# Reading a minibinder's interface with an SseB domain

The starting design is a 66-residue minibinder that lays a short strand and two helices against its target, an SseB protein N-terminal domain-containing protein from Microbacteriaceae.

Target sequence: MRREVIVPPALYLPLVSDPEGRGQLAVVQKLVDGRRGLLAYTALDRLADACGREQPWMLLMTSELDRIRQMQPFDVVAFDLDIPPQSRRGGRLG

Starting design: GIDYEYGRPGFESEEELLRFQLEDAEEQLARVRRMPPSRLRDRKRRALEAYIRELRRWLAEVRRAQ

In silico complex, binder last:
């Protein structure tokens, strides 16, 4: 029997630049189990530890996650996921 | 719906989570208030202020349920 996941009312999302120059995008990564995970953090200190101190971010109300999903499909929101140091450059993801 | 998973051990209770987020949000608001005036800074300030109001409301609700 699995405990229910406690979902916060809002989340910090790391942002990366759209390579087409159209603005910034949330980060969706392929997880070990093959699902597409949206990176999200419960606190900015956690985001900074995982992504780097210079990582751009936005605050998103959890009620707005469906809007993000329409633009950037994902299967699961991954809270506070650790990021290997080799995946970062210049103190940020991208 | 949307599925959610923690990438590290999560919180033991809703109250613990809300206290953690409130403390963080208040610190971040203080940092944002020290930024030079700009549309971006004002947007972040307003978002954090609204967030803190909601966190306080939810925390009070959780405490009444105990």
């Amino acid at each position: 029997m699995r405990r229910e996941v406690i979902v916060p009312p809002a989340l910090y999302l790391p942002l990366v630049s759209d390579p087409e120059g159209r603005g910034q995008l949330a980060v969706v990564q392929k997880l070990v189990d093959g699902r597409r995970g949206l990176l999200a953090y419960t606190a900015l200190d956690r985001l900074a530890d995982a992504c780097g101190r210079e990582q751009p971010w936005m605050l998103l109300m959890t009620s707005e996650l469906d809007r993000i999903r329409q633009m950037q499909p994902f299967d699961v929101v991954a809270f506070d996921l650790d990021i290997p140091p080799q995946s970062r450059r210049g103190g940020r993801l991208g | 719906g949307i599925d959610y998973e923690y990438g590290r051990p999560g919180f033991e209770s809703e109250e613990e989570l809300l206290r953690f987020q409130l403390e963080d949000a208040e610190e971040q608001l203080a940092r944002v208030r020290r930024m030079p005036p700009s549309r971006l800074r004002d947007r972040k300030r307003r978002a954090l202020e609204a967030y803190i109001r909601e966190l306080r409301r939810w925390l009070a609700e959780v405490r009444r349920a105990q």

The binder's strand pairs with the backbone of target Val77 and Phe79. Its first helix runs past target Ile6, Pro8 and the stretch from Thr42 to Arg46, while its second meets Pro9, Ala10, Trp57 and Leu59.

All structures and effects on binding here are computed by a prediction model, not measured. Each variant makes one swap in the baseline, the best binder design so far.

## The face of the first helix

What does Q28M do where the first helix meets target Leu44?

Result: The swap is predicted to be harmless but no real help, so the baseline stays. Methionine rests against Leu44 as glutamine does, and a salt bridge appearing between binder Arg31 and target Asp45 brings no clear advantage.

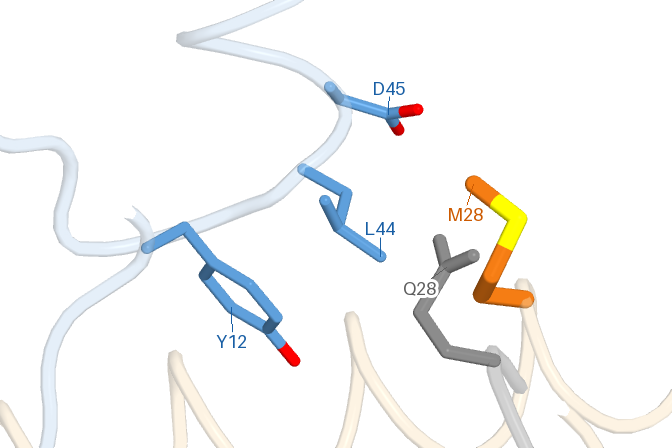
Q28M near target Tyr12, Leu44 and Asp45, with the old side chain gray, the new one orange and target residues blue. Here and below, any dashes link polar atoms that lie close in one sampled model; a bond that most other predictions lack is treated as absent in the text.

How does F20Q, which trades an aromatic ring for an amide, fare?

Result: This variant is a poorer predicted binder. Binder Phe20 lies against target Ala43 and Arg46, and with glutamine there the complex cannot be modelled reliably.

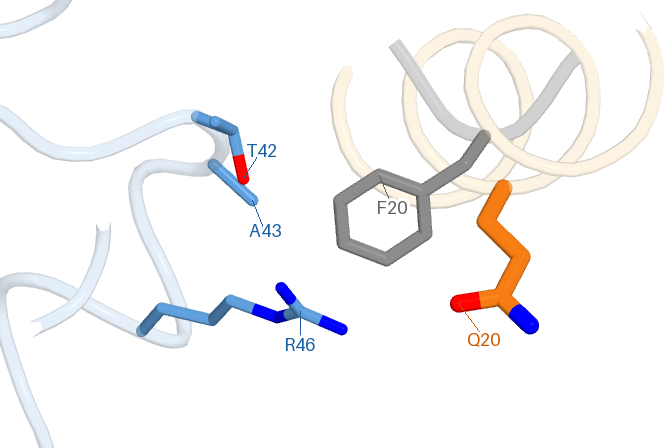
F20Q beside target Thr42, Ala43 and Arg46.

What about the shorter amide of F20N?

Result: It is also computed to be unfavorable, again without a dependable structure. Both amides probably lack the broad nonpolar surface that the ring offers target Ala43 and the stem of Arg46.

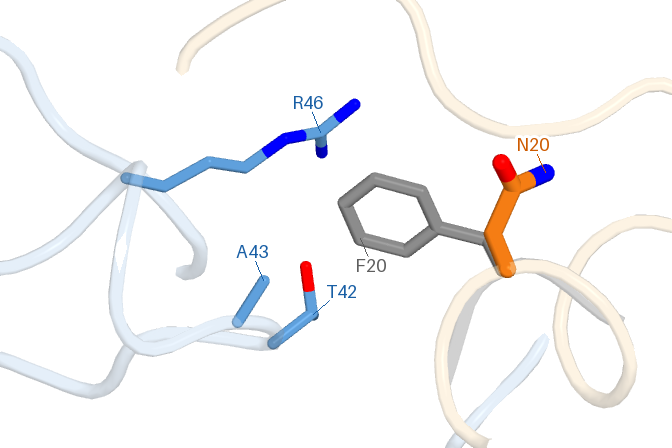
F20N with target Thr42, Ala43 and Arg46.

What happens when L17Y adds a ring one turn earlier?

Result: The variant is predicted to bind more weakly. Binder Leu17 touches target Ile6, and tyrosine may fit that spot poorly, though the variant's placement is too uncertain to tell.

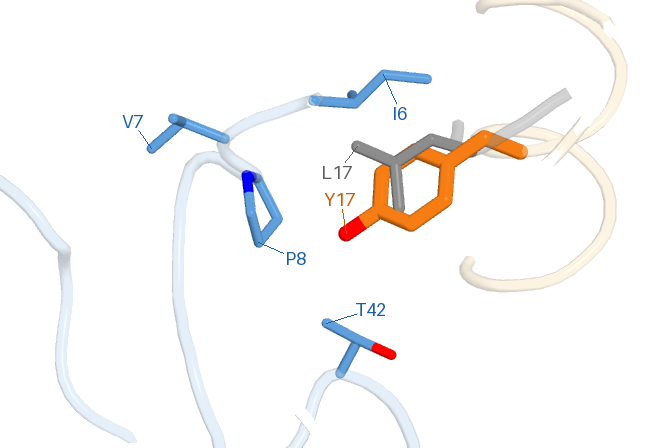
L17Y near target Ile6, Val7, Pro8 and Thr42.

## The second helix

How does the complex respond when Y51A removes a ring?

Result: The swap is predicted to stabilize the complex greatly, and this variant becomes the baseline. Binder Tyr51 presses on target Ala10 and Leu59, whereas alanine only grazes them and Met61. Elsewhere, binder Ile2 exchanges target Asp66 for Arg69 and Phe74, and binder Asp24 meets target Tyr12 while escaping the like charge of Asp45. The bulky ring may have kept the binder from settling into place.

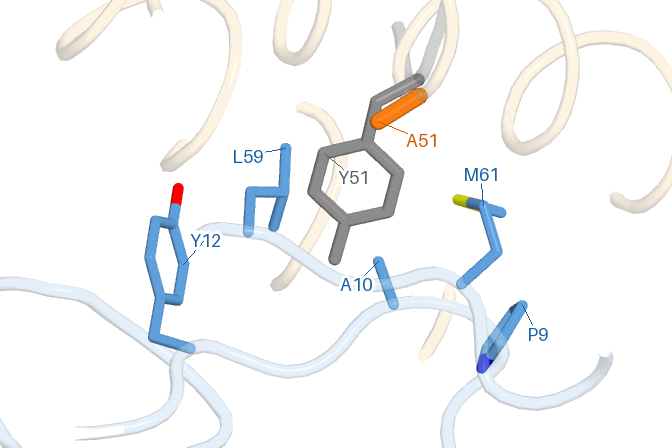
Y51A among target Pro9, Ala10, Tyr12, Leu59 and Met61.

With Ala51 in the binder, what does a similar trim, K44A, do?

Result: It is predicted to be very harmful. Binder Lys44 lies against target Trp57, and the alanine variant has no reliable placement. Lysine's long chain and positive charge both suit an aromatic ring, and alanine offers neither.

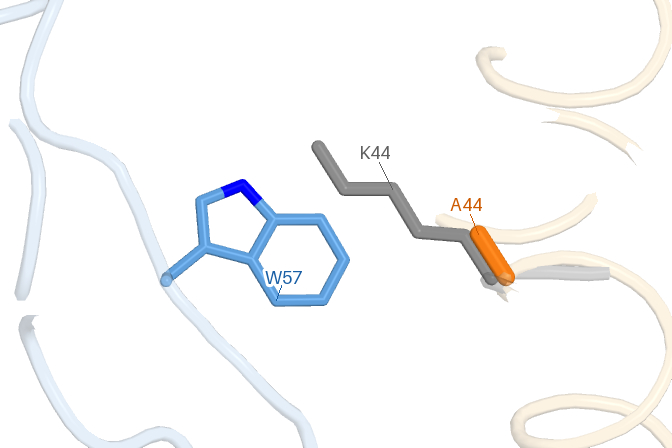
K44A, laid onto the earlier design's pose, beside target Trp57.

## The strand and the nearby end of the first helix

What follows when D3P puts proline in the strand?

Result: The swap is computed to be strongly unfavorable. Proline keeps aspartate's contact with target Val76 and its backbone hydrogen bond to Val77, while binder Arg8 loses touch with target Arg46. That hardly explains so large an effect, though proline's rigid ring may strain the strand.

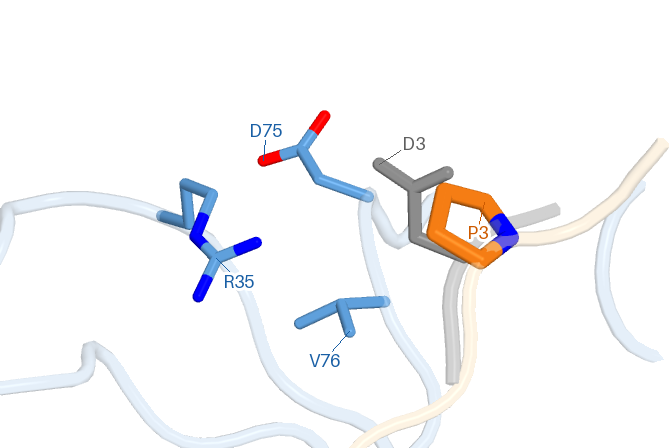
D3P near target Arg35, Asp75 and Val76.

How does a small polar side chain, from L17S, suit the first helix?

Result: Weaker binding is predicted. In this baseline, binder Leu17 spans target Ile6 and Pro8, but serine reaches only Pro8. Among other shifts, binder Asp24 loses its hydrogen bond to the backbone of target Leu44. Taken with L17Y, this suggests a site for a medium-sized hydrophobic residue.

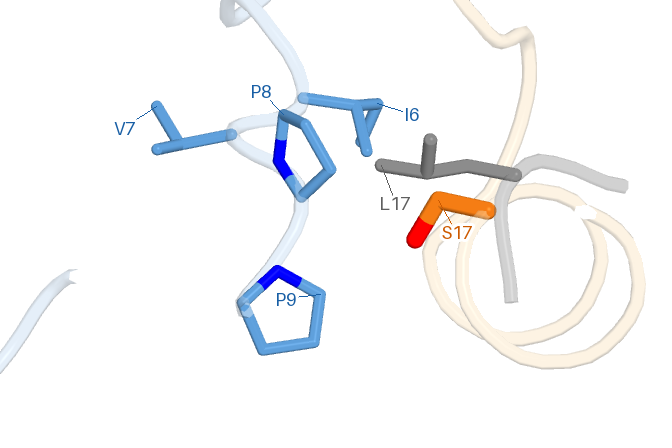
L17S beside target Ile6, Val7, Pro8 and Pro9.

What does D3L, a hydrophobic swap, do in the strand?

Result: It gives a poorer predicted binder. The contacts with target Val76 and Val77 persist, so nothing local explains the drop. Farther off, binder Ile2 leaves target Arg69 and Phe74, and binder Trp58 leaves target Pro9.

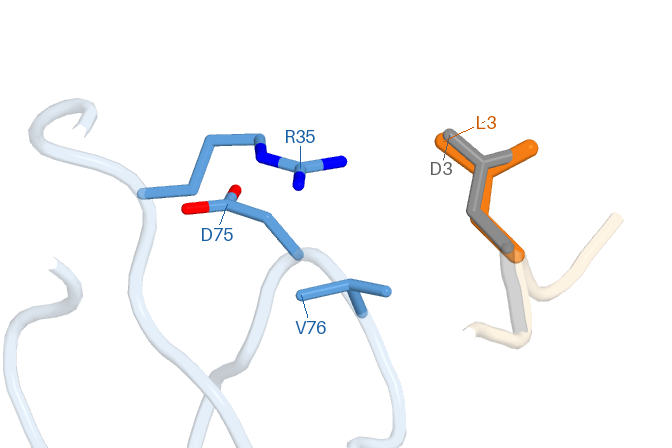
D3L with target Arg35, Asp75 and Val76.

What if G7V adds a side chain just past the strand?

Result: The swap is predicted to destabilize the complex severely. Valine keeps glycine's backbone hydrogen bond to target Phe79 and adds contact with Asp80 and Leu81, while binder Asp24 parts from target Tyr12. The loop may need glycine's backbone freedom more than it needs extra packing.

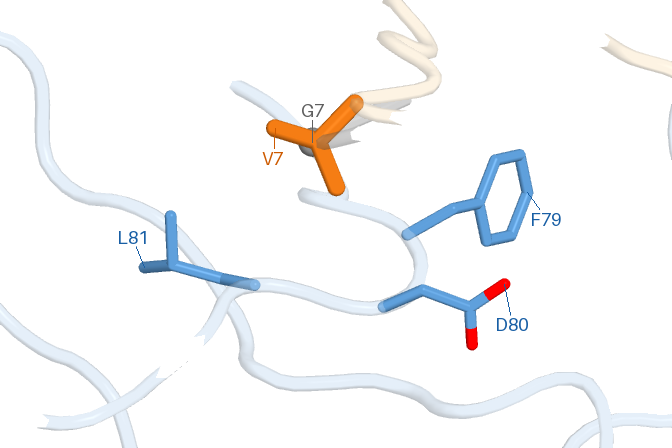
G7V near target Phe79, Asp80 and Leu81.

## Polar side chains on the helices

How does shortening a side chain midway along the first helix, with Q21S, play out?

Result: The variant is predicted to bind much more weakly. Binder Gln21 fits against target Pro8 and Ala10 and hydrogen-bonds to the backbone of Ala10 and Thr42. Serine keeps only the Thr42 bond, apparently being too short to bridge the two target segments.

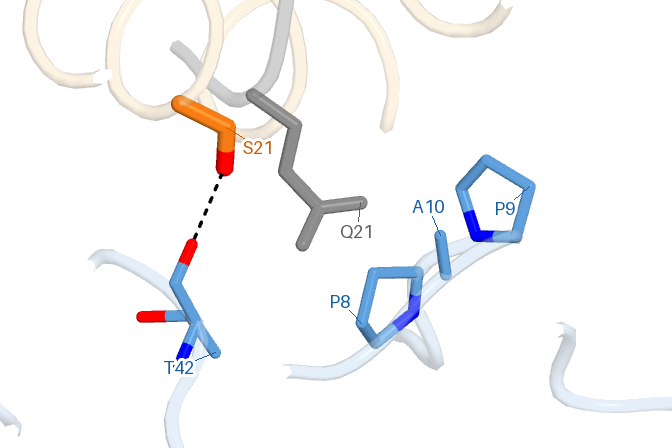
Q21S among target Pro8, Pro9, Ala10 and Thr42.

And Q21I, which offers nonpolar bulk in the same place?

Result: This is a far poorer predicted binder, with no trustworthy bound structure. Isoleucine's side chain cannot form the amide's hydrogen bonds, a likely cause.

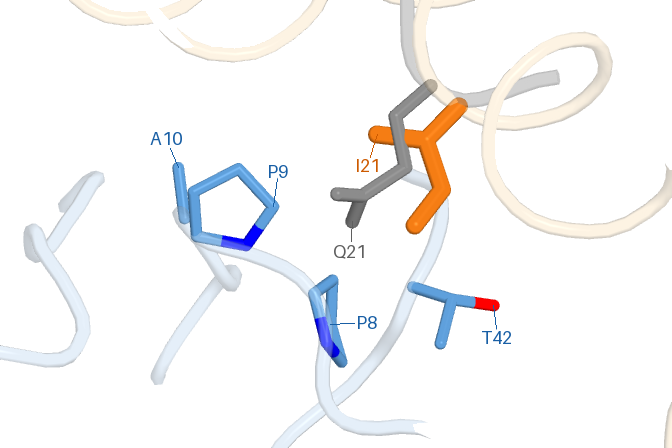
Q21I with target Pro8, Pro9, Ala10 and Thr42.

On the second helix, what comes of K44F, which offers target Trp57 an aromatic neighbor?

Result: The swap is computed to be highly unfavorable. Rings can stack, but no reliable complex emerges here. Together with K44A, this suggests that lysine's flexible reach or its charge matters beside Trp57.

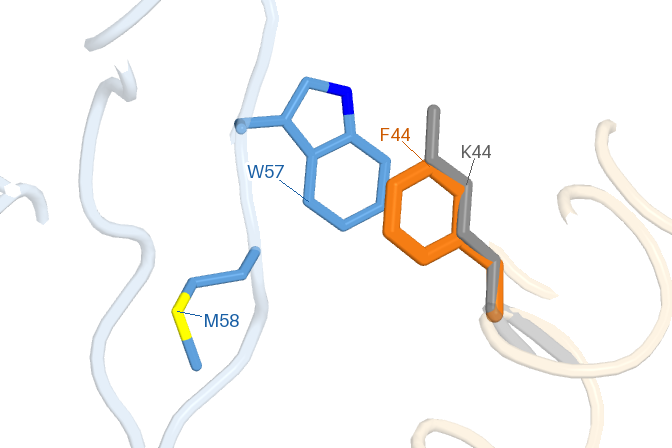
K44F, laid onto the earlier design's pose, near target Trp57 and Met58.

## The middle of the strand

What is the effect of E5W, which replaces an acid with a large ring?

Result: It is predicted to be harmful. Binder Glu5 forms a salt bridge with target Arg35 and leans on Val76. Tryptophan keeps the backbone bonds to target Val77 and Phe79 but gives up both side-chain interactions, which probably accounts for the decline.

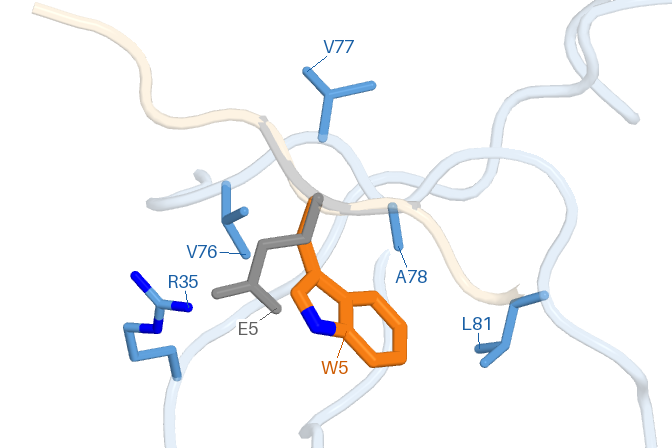
E5W near target Arg35, Val76, Val77, Ala78 and Leu81.

## The amides of the first helix

What changes when Q28N shortens a side chain by one carbon?

Result: The variant is predicted to bind more tightly and becomes the baseline. Asparagine retains the contact with target Leu44 and adds a hydrogen bond to target Tyr12. Neither glutamine nor methionine makes that bond, so the shorter amide seems better positioned.

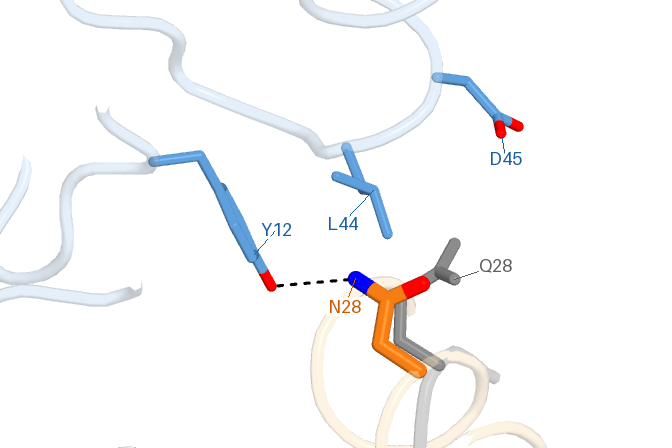
Q28N beside target Tyr12, Leu44 and Asp45.

With binder Asn28 in place, how does Q21T fare?

Result: The swap is predicted to destabilize the complex greatly. Threonine merely brushes target Pro8 and Thr42, making neither of glutamine's hydrogen bonds to the target backbone. Like serine, it probably lacks the reach.

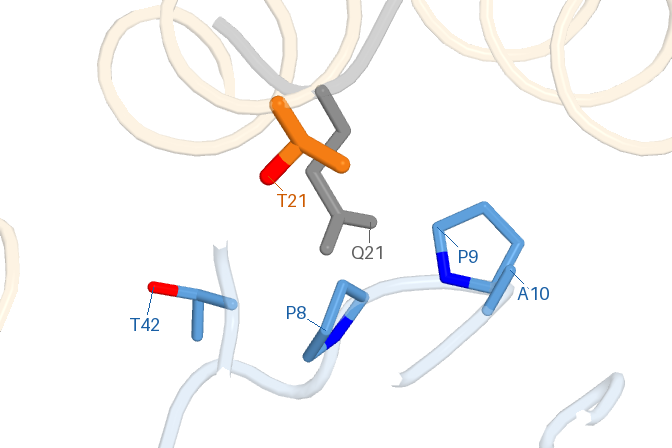
Q21T near target Pro8, Pro9, Ala10 and Thr42.

## The whole interface

The best design of the series carries Y51A+Q28N and is a far better predicted binder than the start.

Final design: GIDYEYGRPGFESEEELLRFQLEDAEENLARVRRMPPSRLRDRKRRALEAAIRELRRWLAEVRRAQ

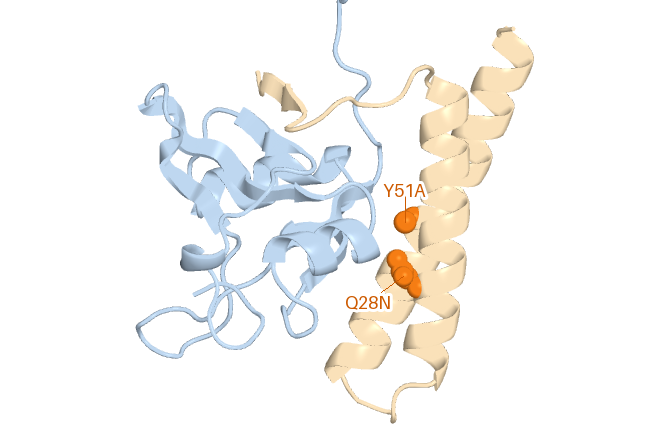
The final complex, with the target pale blue, the binder pale orange and the side chains of Y51A+Q28N as orange spheres.

The predictions favor a binder that pairs its strand with target Val77 and Phe79, with binder Glu5 facing target Arg35. Here the binder does better with Asp3 than with proline or leucine, and with Gly7 than with valine. Binder Ile2, Tyr4 and Tyr6 add nonpolar packing, though no variant tests them.

On the first helix, the predictions favor a medium hydrophobic Leu17 against target Ile6 and Pro8, and an aromatic Phe20 against target Ala43 and Arg46. They also favor amides of matched length: a long Gln21 to reach the backbone of target Ala10 and Thr42, and a short Asn28 for target Tyr12.

On the second helix, they favor Lys44 beside target Trp57 and a small Ala51 opposite target Ala10 and Leu59. They argue against a bulky ring at binder position 51, against trading Lys44 for alanine or phenylalanine, and against any shorter or nonpolar substitute for Gln21.